# A nanobody against the charged face of an archaeal BlaI/MecI/CopY regulator

This site posed a problem of mixed chemistry: acidic and basic side chains lay among a few nonpolar ones, so a binder had to bury surface while accommodating both kinds of charge. The target was an archaeal transcriptional regulator of the BlaI/MecI/CopY family, possibly a single domain of it. All structures and binding effects here were computed, not measured.

Target sequence: MFKNIGPLEREVLEILWSKKEATAREICTALEERGNRKAYSTIRTIMNRLVKKKVVSQRPDDNNRIYIYAPIYTKRELEKKIVHNLFGELLKRFEQSTISYLAEELSDNEEEIEKIKQKLAEMKNNV

Starting nanobody: EVQLVESGGGVVQPGGSLRLSCVASRISYKLYAMAWYRQTPGNQRDWLATISISGETMYADSVKGRFTVSRDNAKNTVYLQMNSLRPEDTALYYCRDLKYNYWGQGTLVTVSS

Structure prediction before any mutation:
């Protein structure tokens, strides 16, 4: 379940984590206040992408006139899921190189390196 | 079609507590990330709290420290524990499943002096 979150999508998520719920217009205004003004149609496209990725929920307001958006995951959860999926992809494609690189970057001691490699291999069973 | 069912509302005195529950109408539907809202007449529904599938929580400032959202995945149930209730907490309370936007009909909470 790897989801590539682009830079603008990430900035929108930061706004949503702060506001908890927002309309596309409110997101557009918040981006402008941060110095990153975008056309409303661009924000709507970004919101639709985030909804399709299932990281943002969408509901109509009480009058059925506009959509209100909310994050499905906390920032911590989403970041953890992204890292978990990326690490899983690395282990799937480049297991030995991935484990060796990380273990050798974390230690110069051969006994520690082997212990770290074993712990990283155990994490594969949890990804 | 799945419908959510809220329960546990009622009449309490200021300072009192209530625990609301939310379940799905179909036993086979596993609740996803869930949120609680409340609504007073003439106003839009206000978001109160969200709980993820893994149990991480977010709260509106107005209820933080007084309300606690929790879940029991074995019972497929989400709860809202409301403590230190005030007359301003009087509202119709709704749960919402964030995956498919399923809602309940609401459960009424009245806090009267």
């Amino acid at each position: 379940m790897f989801k590539n979150i682009g830079p603008l999508e990430r900035e929108v998520l930061e706004i949503l984590w702060s506001k908890k719920e927002a309309t596309a217009r409110e997101i557009c205004t918040a981006l402008e206040e941060r110095g990153n003004r975008k056309a409303y149609s661009t924000i709507r496209t970004i919101m639709n992408r985030l909804v399709k990725k299932k990281v943002v929920s969408q509901r109509p307001d009480d009058n059925n006139r506009i959509y209100i958006y909310a994050p499905i995951y906390t920032k911590r959860e989403l970041e953890k899921k992204i890292v978990h999926n990326l690490f899983g992809e690395l282990l799937k494609r480049f297991e030995q190189s991935t484990i060796s690189y990380l273990a050798e970057e974390l230690s110069d001691n051969e006994e520690e390196i082997e212990k770290i490699k074993q712990k990283l291999a155990e994490m594969k069973n949890n990804v | 079609e799945v419908q959510l069912v809220e329960s546990g509302g009622g009449v309490v005195q200021p300072g009192g507590s209530l625990r609301l529950s939310c379940v799905a109408s179909r036993i086979s539907y596993k609740l996803y990330a869930m949120a609680w809202y409340r609504q007073t007449p003439g106003n839009q529904r206000d978001w109160l709290a969200t709980i993820s599938i893994s149990g991480e929580t977010m709260y509106a400032d107005s209820v933080k420290g007084r309300f606690t959202v929790s879940r029991d995945n074995a019972k497929n149930t989400v709860y809202l524990q409301m403590n230190s209730l005030r007359p301003e907490d009087t509202a119709l309370y709704y749960c919402r499943d964030l995956k498919y936007n399923y809602w309940g009909q609401g459960t009424l909470v009245t806090v009267s002096s």

Numbering is sequential along each chain, with no antibody scheme applied. Initially, the nanobody's framework met target Lys20, Glu21, Arg59 and Asp62. CDR3 lay along target Ser57 to Arg59, while CDR2 faced Thr74 and the helical Arg76 and Glu77. Every mutation was in the nanobody and was judged against the baseline, the best design up to that point.

## CDR3 at the strand and CDR2 at the helix

Arg96→Asn, in CDR3, was expected to make a far weaker binder. Arginine had hydrogen-bonded to target Ser57 and lain against Arg59 despite their like charges. With the shorter asparagine, no reliable complex emerged, suggesting that reach mattered more than relieving repulsion.

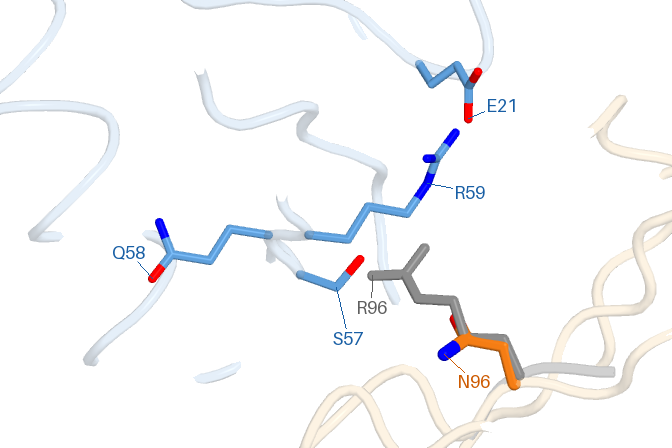
Arg96→Asn near target Ser57 and Arg59, with the old side chain gray, the new one orange and target residues blue. Dashes in these pictures mark polar contacts in a single prediction; the discussion ignores those that don't recur across predictions.

With Ser52→His in CDR2, the design was expected to be a much stronger binder, and it became the baseline. Serine had hydrogen-bonded to target Glu77. Histidine instead bonded to the backbone of Ile72 and rested against Tyr73, Thr74 and Glu77, probably filling space while satisfying a backbone polar group. Nearby contacts shifted: nanobody Ala33 met target Ile72 as Leu98 eased away from it.

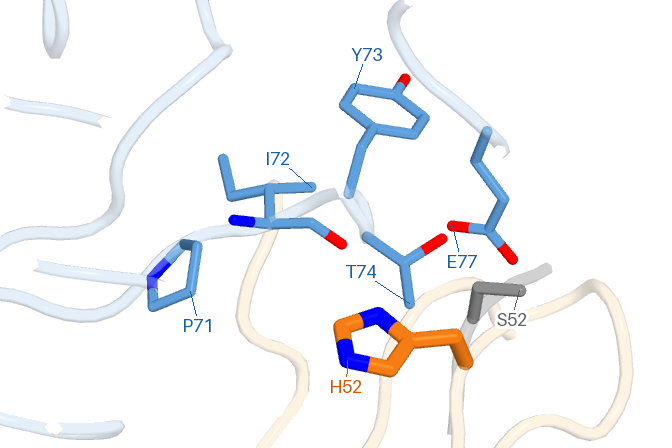
Ser52→His beside target Ile72, Tyr73, Thr74 and Glu77.

Leu98→Tyr in CDR3 gave what was expected to be a weaker binder. Leucine had only grazed target Ser57, Pro71 and Ile72, whereas tyrosine pressed against Ser57 and Ala70. The closer contact did not explain the decline.

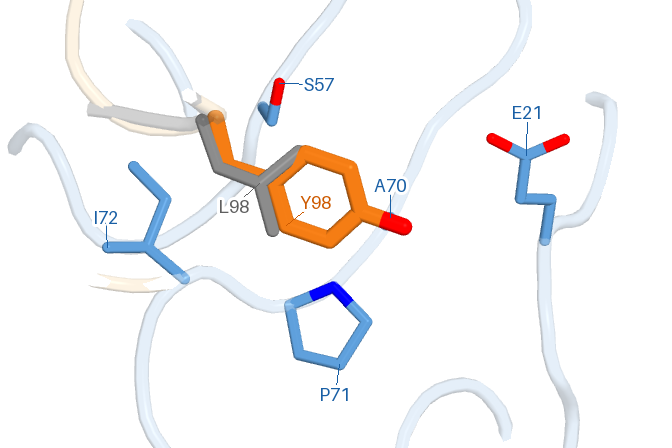
Leu98→Tyr with target Ser57, Ala70, Pro71 and Ile72.

Weaker binding was also expected from Ser54→Gly in CDR2. Serine had held target Glu77 through both backbone and hydroxyl, and glycine kept only the backbone bond. A new salt bridge from nanobody Arg96 to target Glu21 apparently did not compensate.

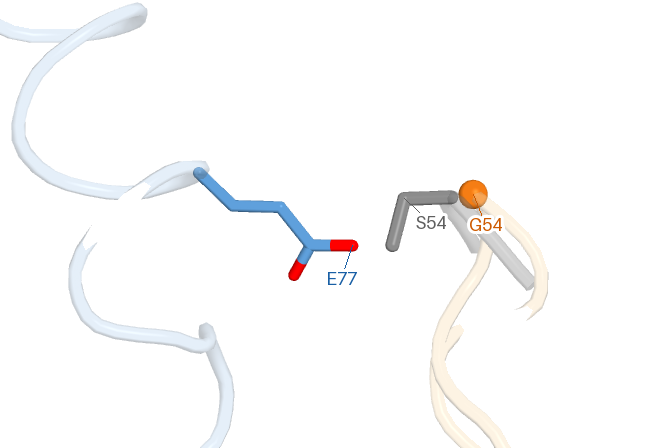
Ser54→Gly next to target Glu77.

The Leu98→Asn design was expected to be a far weaker binder, and it could not be placed on the target with confidence. Since tyrosine had also fallen short, leucine's modest nonpolar bulk may have suited the space by target Pro71 and Ile72, light as its contacts were.

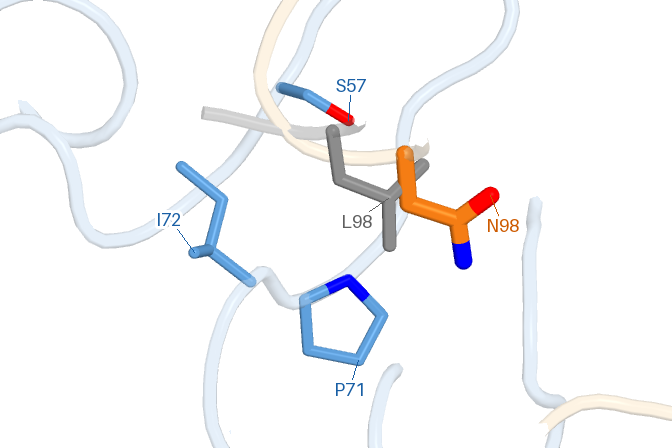
Leu98→Asn near target Ser57, Pro71 and Ile72.

Arg96→Gln brought a steep fall in expected binding, with no dependable pose. Although longer than asparagine, glutamine lacked the broad, flat guanidinium group that could stack against target Arg59.

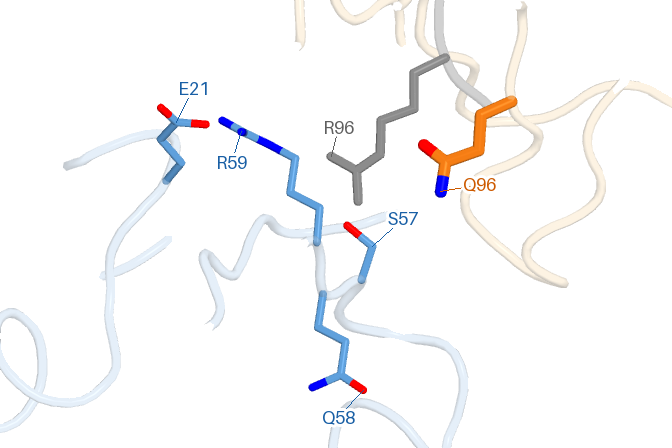
Arg96→Gln facing target Ser57, Gln58 and Arg59.

Arg96→His was likewise expected to yield a much weaker binder. The small ring lost the bond to target Ser57 and merely brushed Arg59, although nanobody Tyr37 gained a hydrogen bond to that arginine. Flatness without reach seemed insufficient.

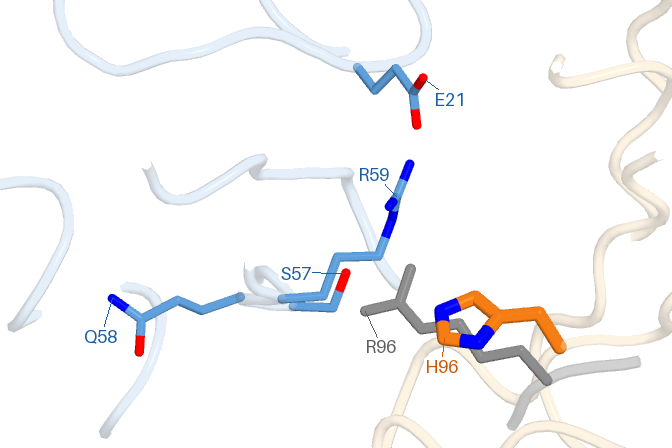
Arg96→His alongside target Glu21, Ser57 and Arg59.

For Ser54→Asp, the expectation was a far weaker binder, and the binding geometry was left uncertain. The mutation replaced a hydrogen-bond donor with a carboxylate beside target Glu77, where nanobody Glu56 already brought negative charge. Repulsion was the likely cause.

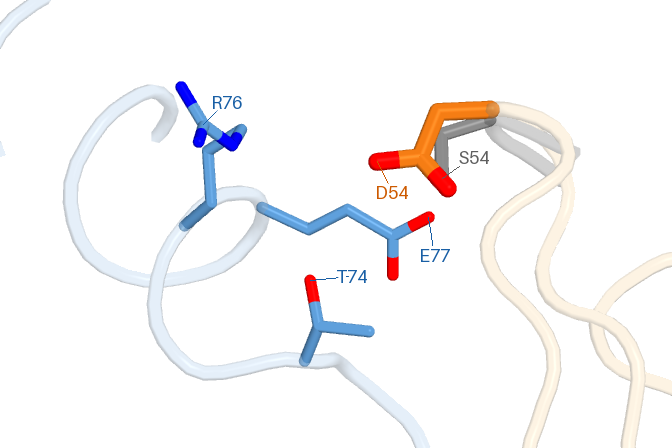
Ser54→Asp near target Thr74, Arg76 and Glu77.

## CDR3 around target Lys54, Arg59 and Ile72

Lys99→Tyr in CDR3 produced a design expected to be a stronger binder, and the baseline moved to it. Lysine had touched target Ile72 and hydrogen-bonded to Tyr73. Tyrosine gave up that bond but lay against both Ile72 and Lys54, with a backbone hydrogen bond to the latter. Nanobody Leu98 also settled against target Ser57. The ring plausibly suited the hydrocarbon stem of Lys54 better than another positive charge did.

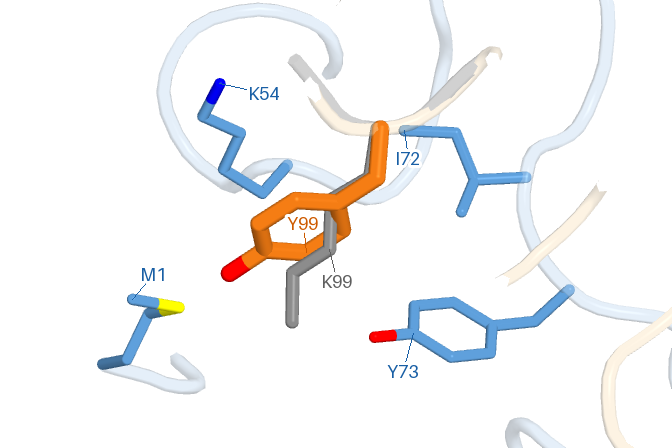
Lys99→Tyr among target Lys54, Ile72 and Tyr73.

Tyr29→Lys in CDR1 and Arg96→Tyr, made together, were expected to give a stronger binder, and both entered the baseline. Position 29 had no lasting target contact before or after. Tyr96 kept the packing against target Arg59 without the like charge, but dropped the bond to Ser57. Nanobody Asn101 and the Leu98 backbone now bonded to that serine, and Tyr37 bonded to Arg59. An aromatic ring is a natural partner for arginine, but neither mutation was tested alone, so the credit could not be divided.

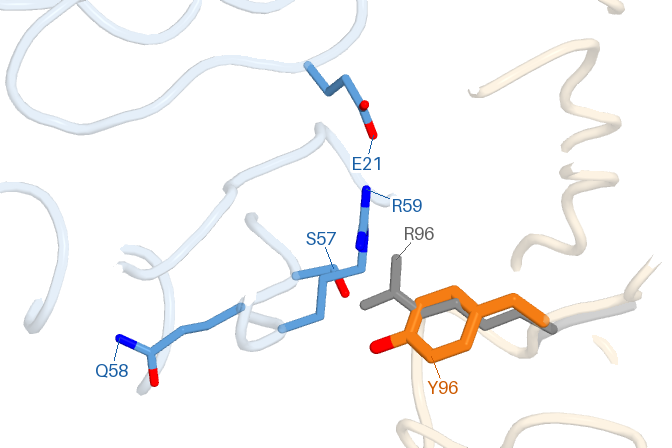
Arg96→Tyr with target Ser57, Gln58 and Arg59.

The design carrying Tyr99→Leu was expected to be a weaker binder. Leucine still leaned on target Lys54 but lost the backbone bond and the Ile72 packing. The bonds from nanobody Leu98 and Asn101 to target Ser57 also disappeared, hinting that the ring helped position the loop.

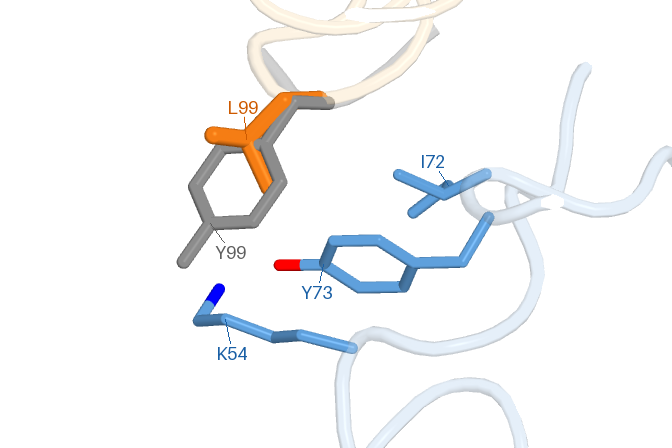
Tyr99→Leu beside target Lys54 and Ile72.

Tyr96→Pro sharply weakened expected binding. Proline did not reach target Arg59, and nanobody Leu98 and Asn101 released Ser57. Its constrained backbone may have compounded the loss of the aromatic ring.

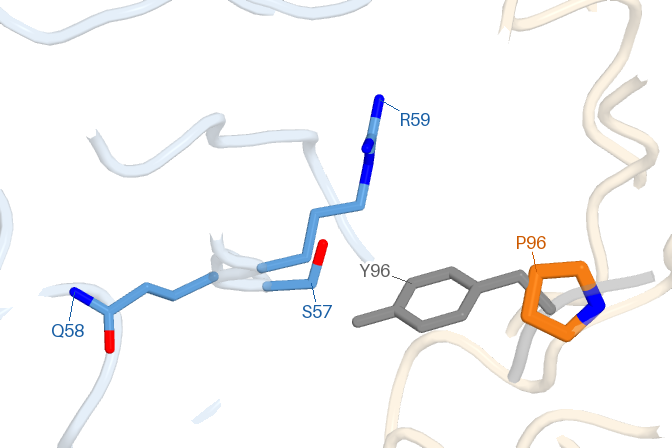
Tyr96→Pro opposite target Ser57, Gln58 and Arg59.

## CDR1, CDR2 and the adjoining CDR3 contacts

Ser28→Ile in CDR1 left expected binding about the same and was not kept. Neither residue engaged the target consistently. Elsewhere, nanobody Ile53 met target Tyr73 and Asn101 lost its bond to Ser57, so losing that bond was not necessarily costly.

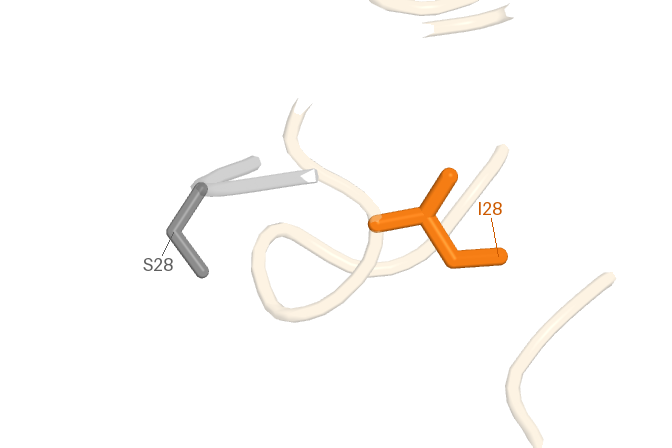
Ser28→Ile, with the old binder laid onto the new pose and no target residue close enough to draw.

A much weaker binder was expected from Tyr99→Ser. Serine lost target Lys54 and only skimmed Ile72, and the neighboring CDR3 contacts with Ser57 went too, although nanobody Tyr32 moved against Ile72. The larger penalty than with leucine suggested a need for bulk here.

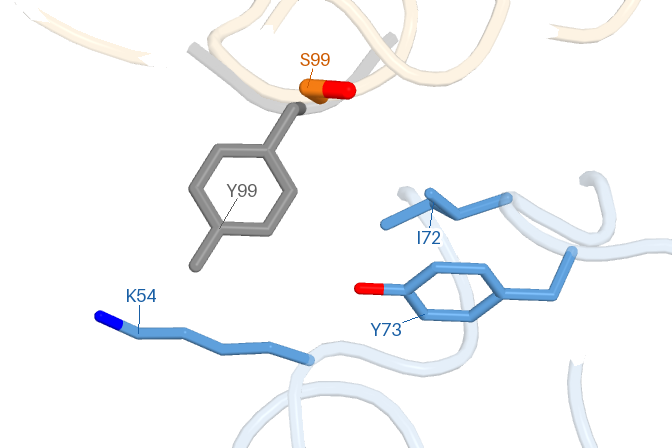
Tyr99→Ser near target Lys54, Ile72 and Tyr73.

Ser54→Asn was expected to be a weaker binder than the baseline. Asparagine preserved the backbone bond and packing with target Glu77, but not the side-chain hydrogen bond. As with glycine, the missing hydroxyl seemed to matter.

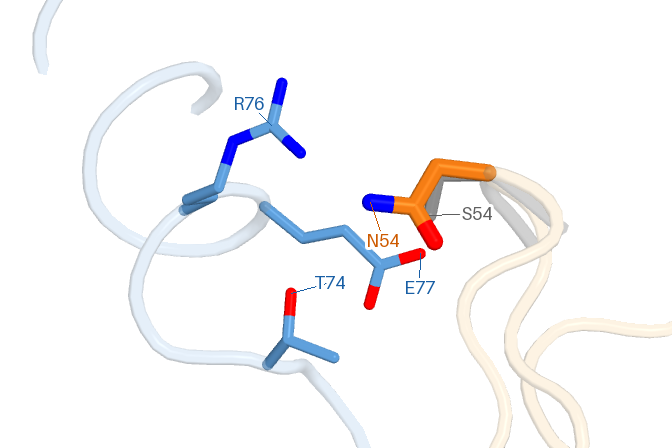
Ser54→Asn by target Thr74, Arg76 and Glu77.

Combining Met58→Gln in CDR2 with Tyr99→Gln lowered expected binding. Methionine's packing against target Lys20 gave way to glancing contact with Lys20 and Thr74. Gln99 made only faint contact with target Lys54 and Ile72, and the CDR3 bonds to Ser57 were lost. This resembled the other replacements of Tyr99, though either mutation could have contributed.

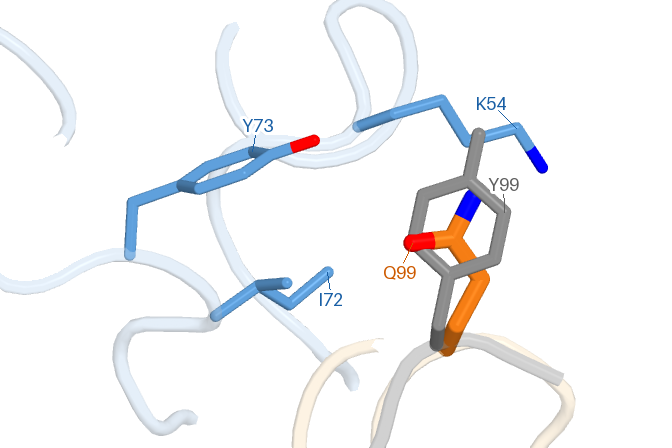
Tyr99→Gln with target Lys54, Ile72 and Tyr73.

With Tyr32→Arg in CDR1, a far weaker binder was expected. Tyrosine had been at the fringe of target Ile72 and Tyr73, and arginine made no persistent contact. Nanobody Leu98 and Asn101 lost their bonds to target Ser57, so Tyr32 may have supported CDR3; its direct contacts were too slight to explain the drop.

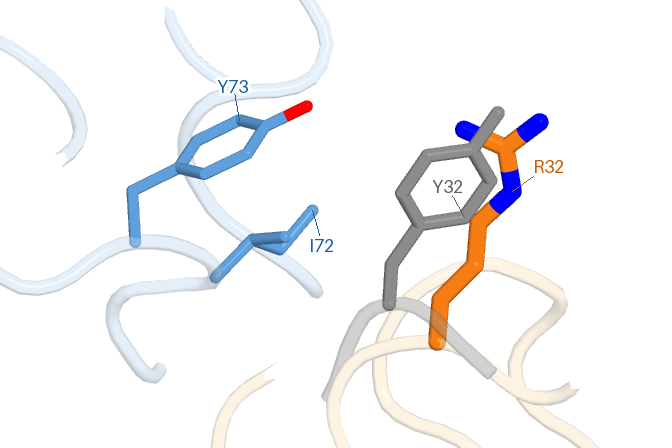
Tyr32→Arg near target Ile72 and Tyr73.

Met58→Ser made no appreciable difference to expected binding, and the baseline stood. Serine still sat against target Lys20, and nanobody Leu98 gained packing with Ile72. Methionine's length appeared dispensable.

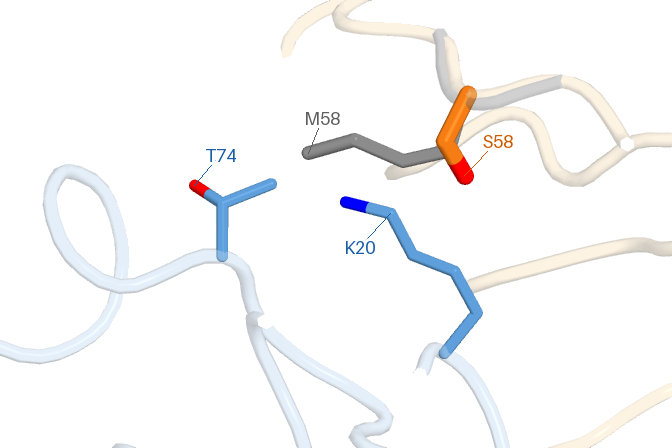
Met58→Ser beside target Lys20 and Thr74.

Asn101→His in CDR3 was expected to make a much weaker binder, for which no trustworthy pose was found. Asparagine had hydrogen-bonded to target Ser57 and the backbone of Gln58. A bulkier ring may have been unable to reproduce that geometry.

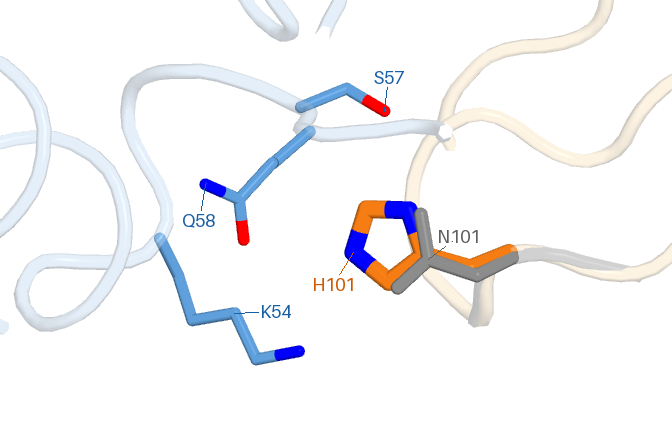
Asn101→His near target Ser57 and Gln58, with the variant laid onto the earlier design's pose.

## The assembled interface

The best design carried Tyr29→Lys, Ser52→His, Arg96→Tyr and Lys99→Tyr. It had a confidently modelled interface and was expected to be a far stronger binder than the starting nanobody.

Final nanobody: EVQLVESGGGVVQPGGSLRLSCVASRISKKLYAMAWYRQTPGNQRDWLATIHISGETMYADSVKGRFTVSRDNAKNTVYLQMNSLRPEDTALYYCYDLYYNYWGQGTLVTVSS

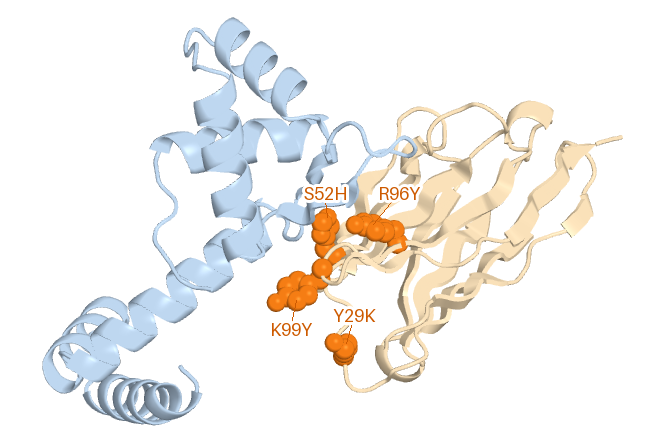
The final complex, with the target pale blue, the binder pale orange and side chains that differ from the start as orange spheres.

The predictions favored rings at the target's partly nonpolar surfaces: nanobody His52 against the Ile72 to Thr74 loop, and Tyr99 across Lys54 and Ile72. Opposite target Arg59, position 96 needed a large side chain with a flat end, either arginine or, as tested alongside Lys29, tyrosine. Compact polar residues were favored for hydrogen bonding, with Ser54 at target Glu77 and Asn101 at Ser57 and Gln58.

Nanobody Leu98 and Tyr32 were worth retaining despite modest direct contact, whereas positions 28 and 58 each tolerated a substitution. The framework contacts with target Lys20, Glu21, Arg59 and Asp62 were never probed by mutation, nor was the salt bridge from nanobody Glu56 to target Arg76. The predictions argued most strongly against short side chains or proline at 96, a small residue at 99, asparagine at 98, arginine at 32, histidine at 101, and an acid at 54 facing target Glu77.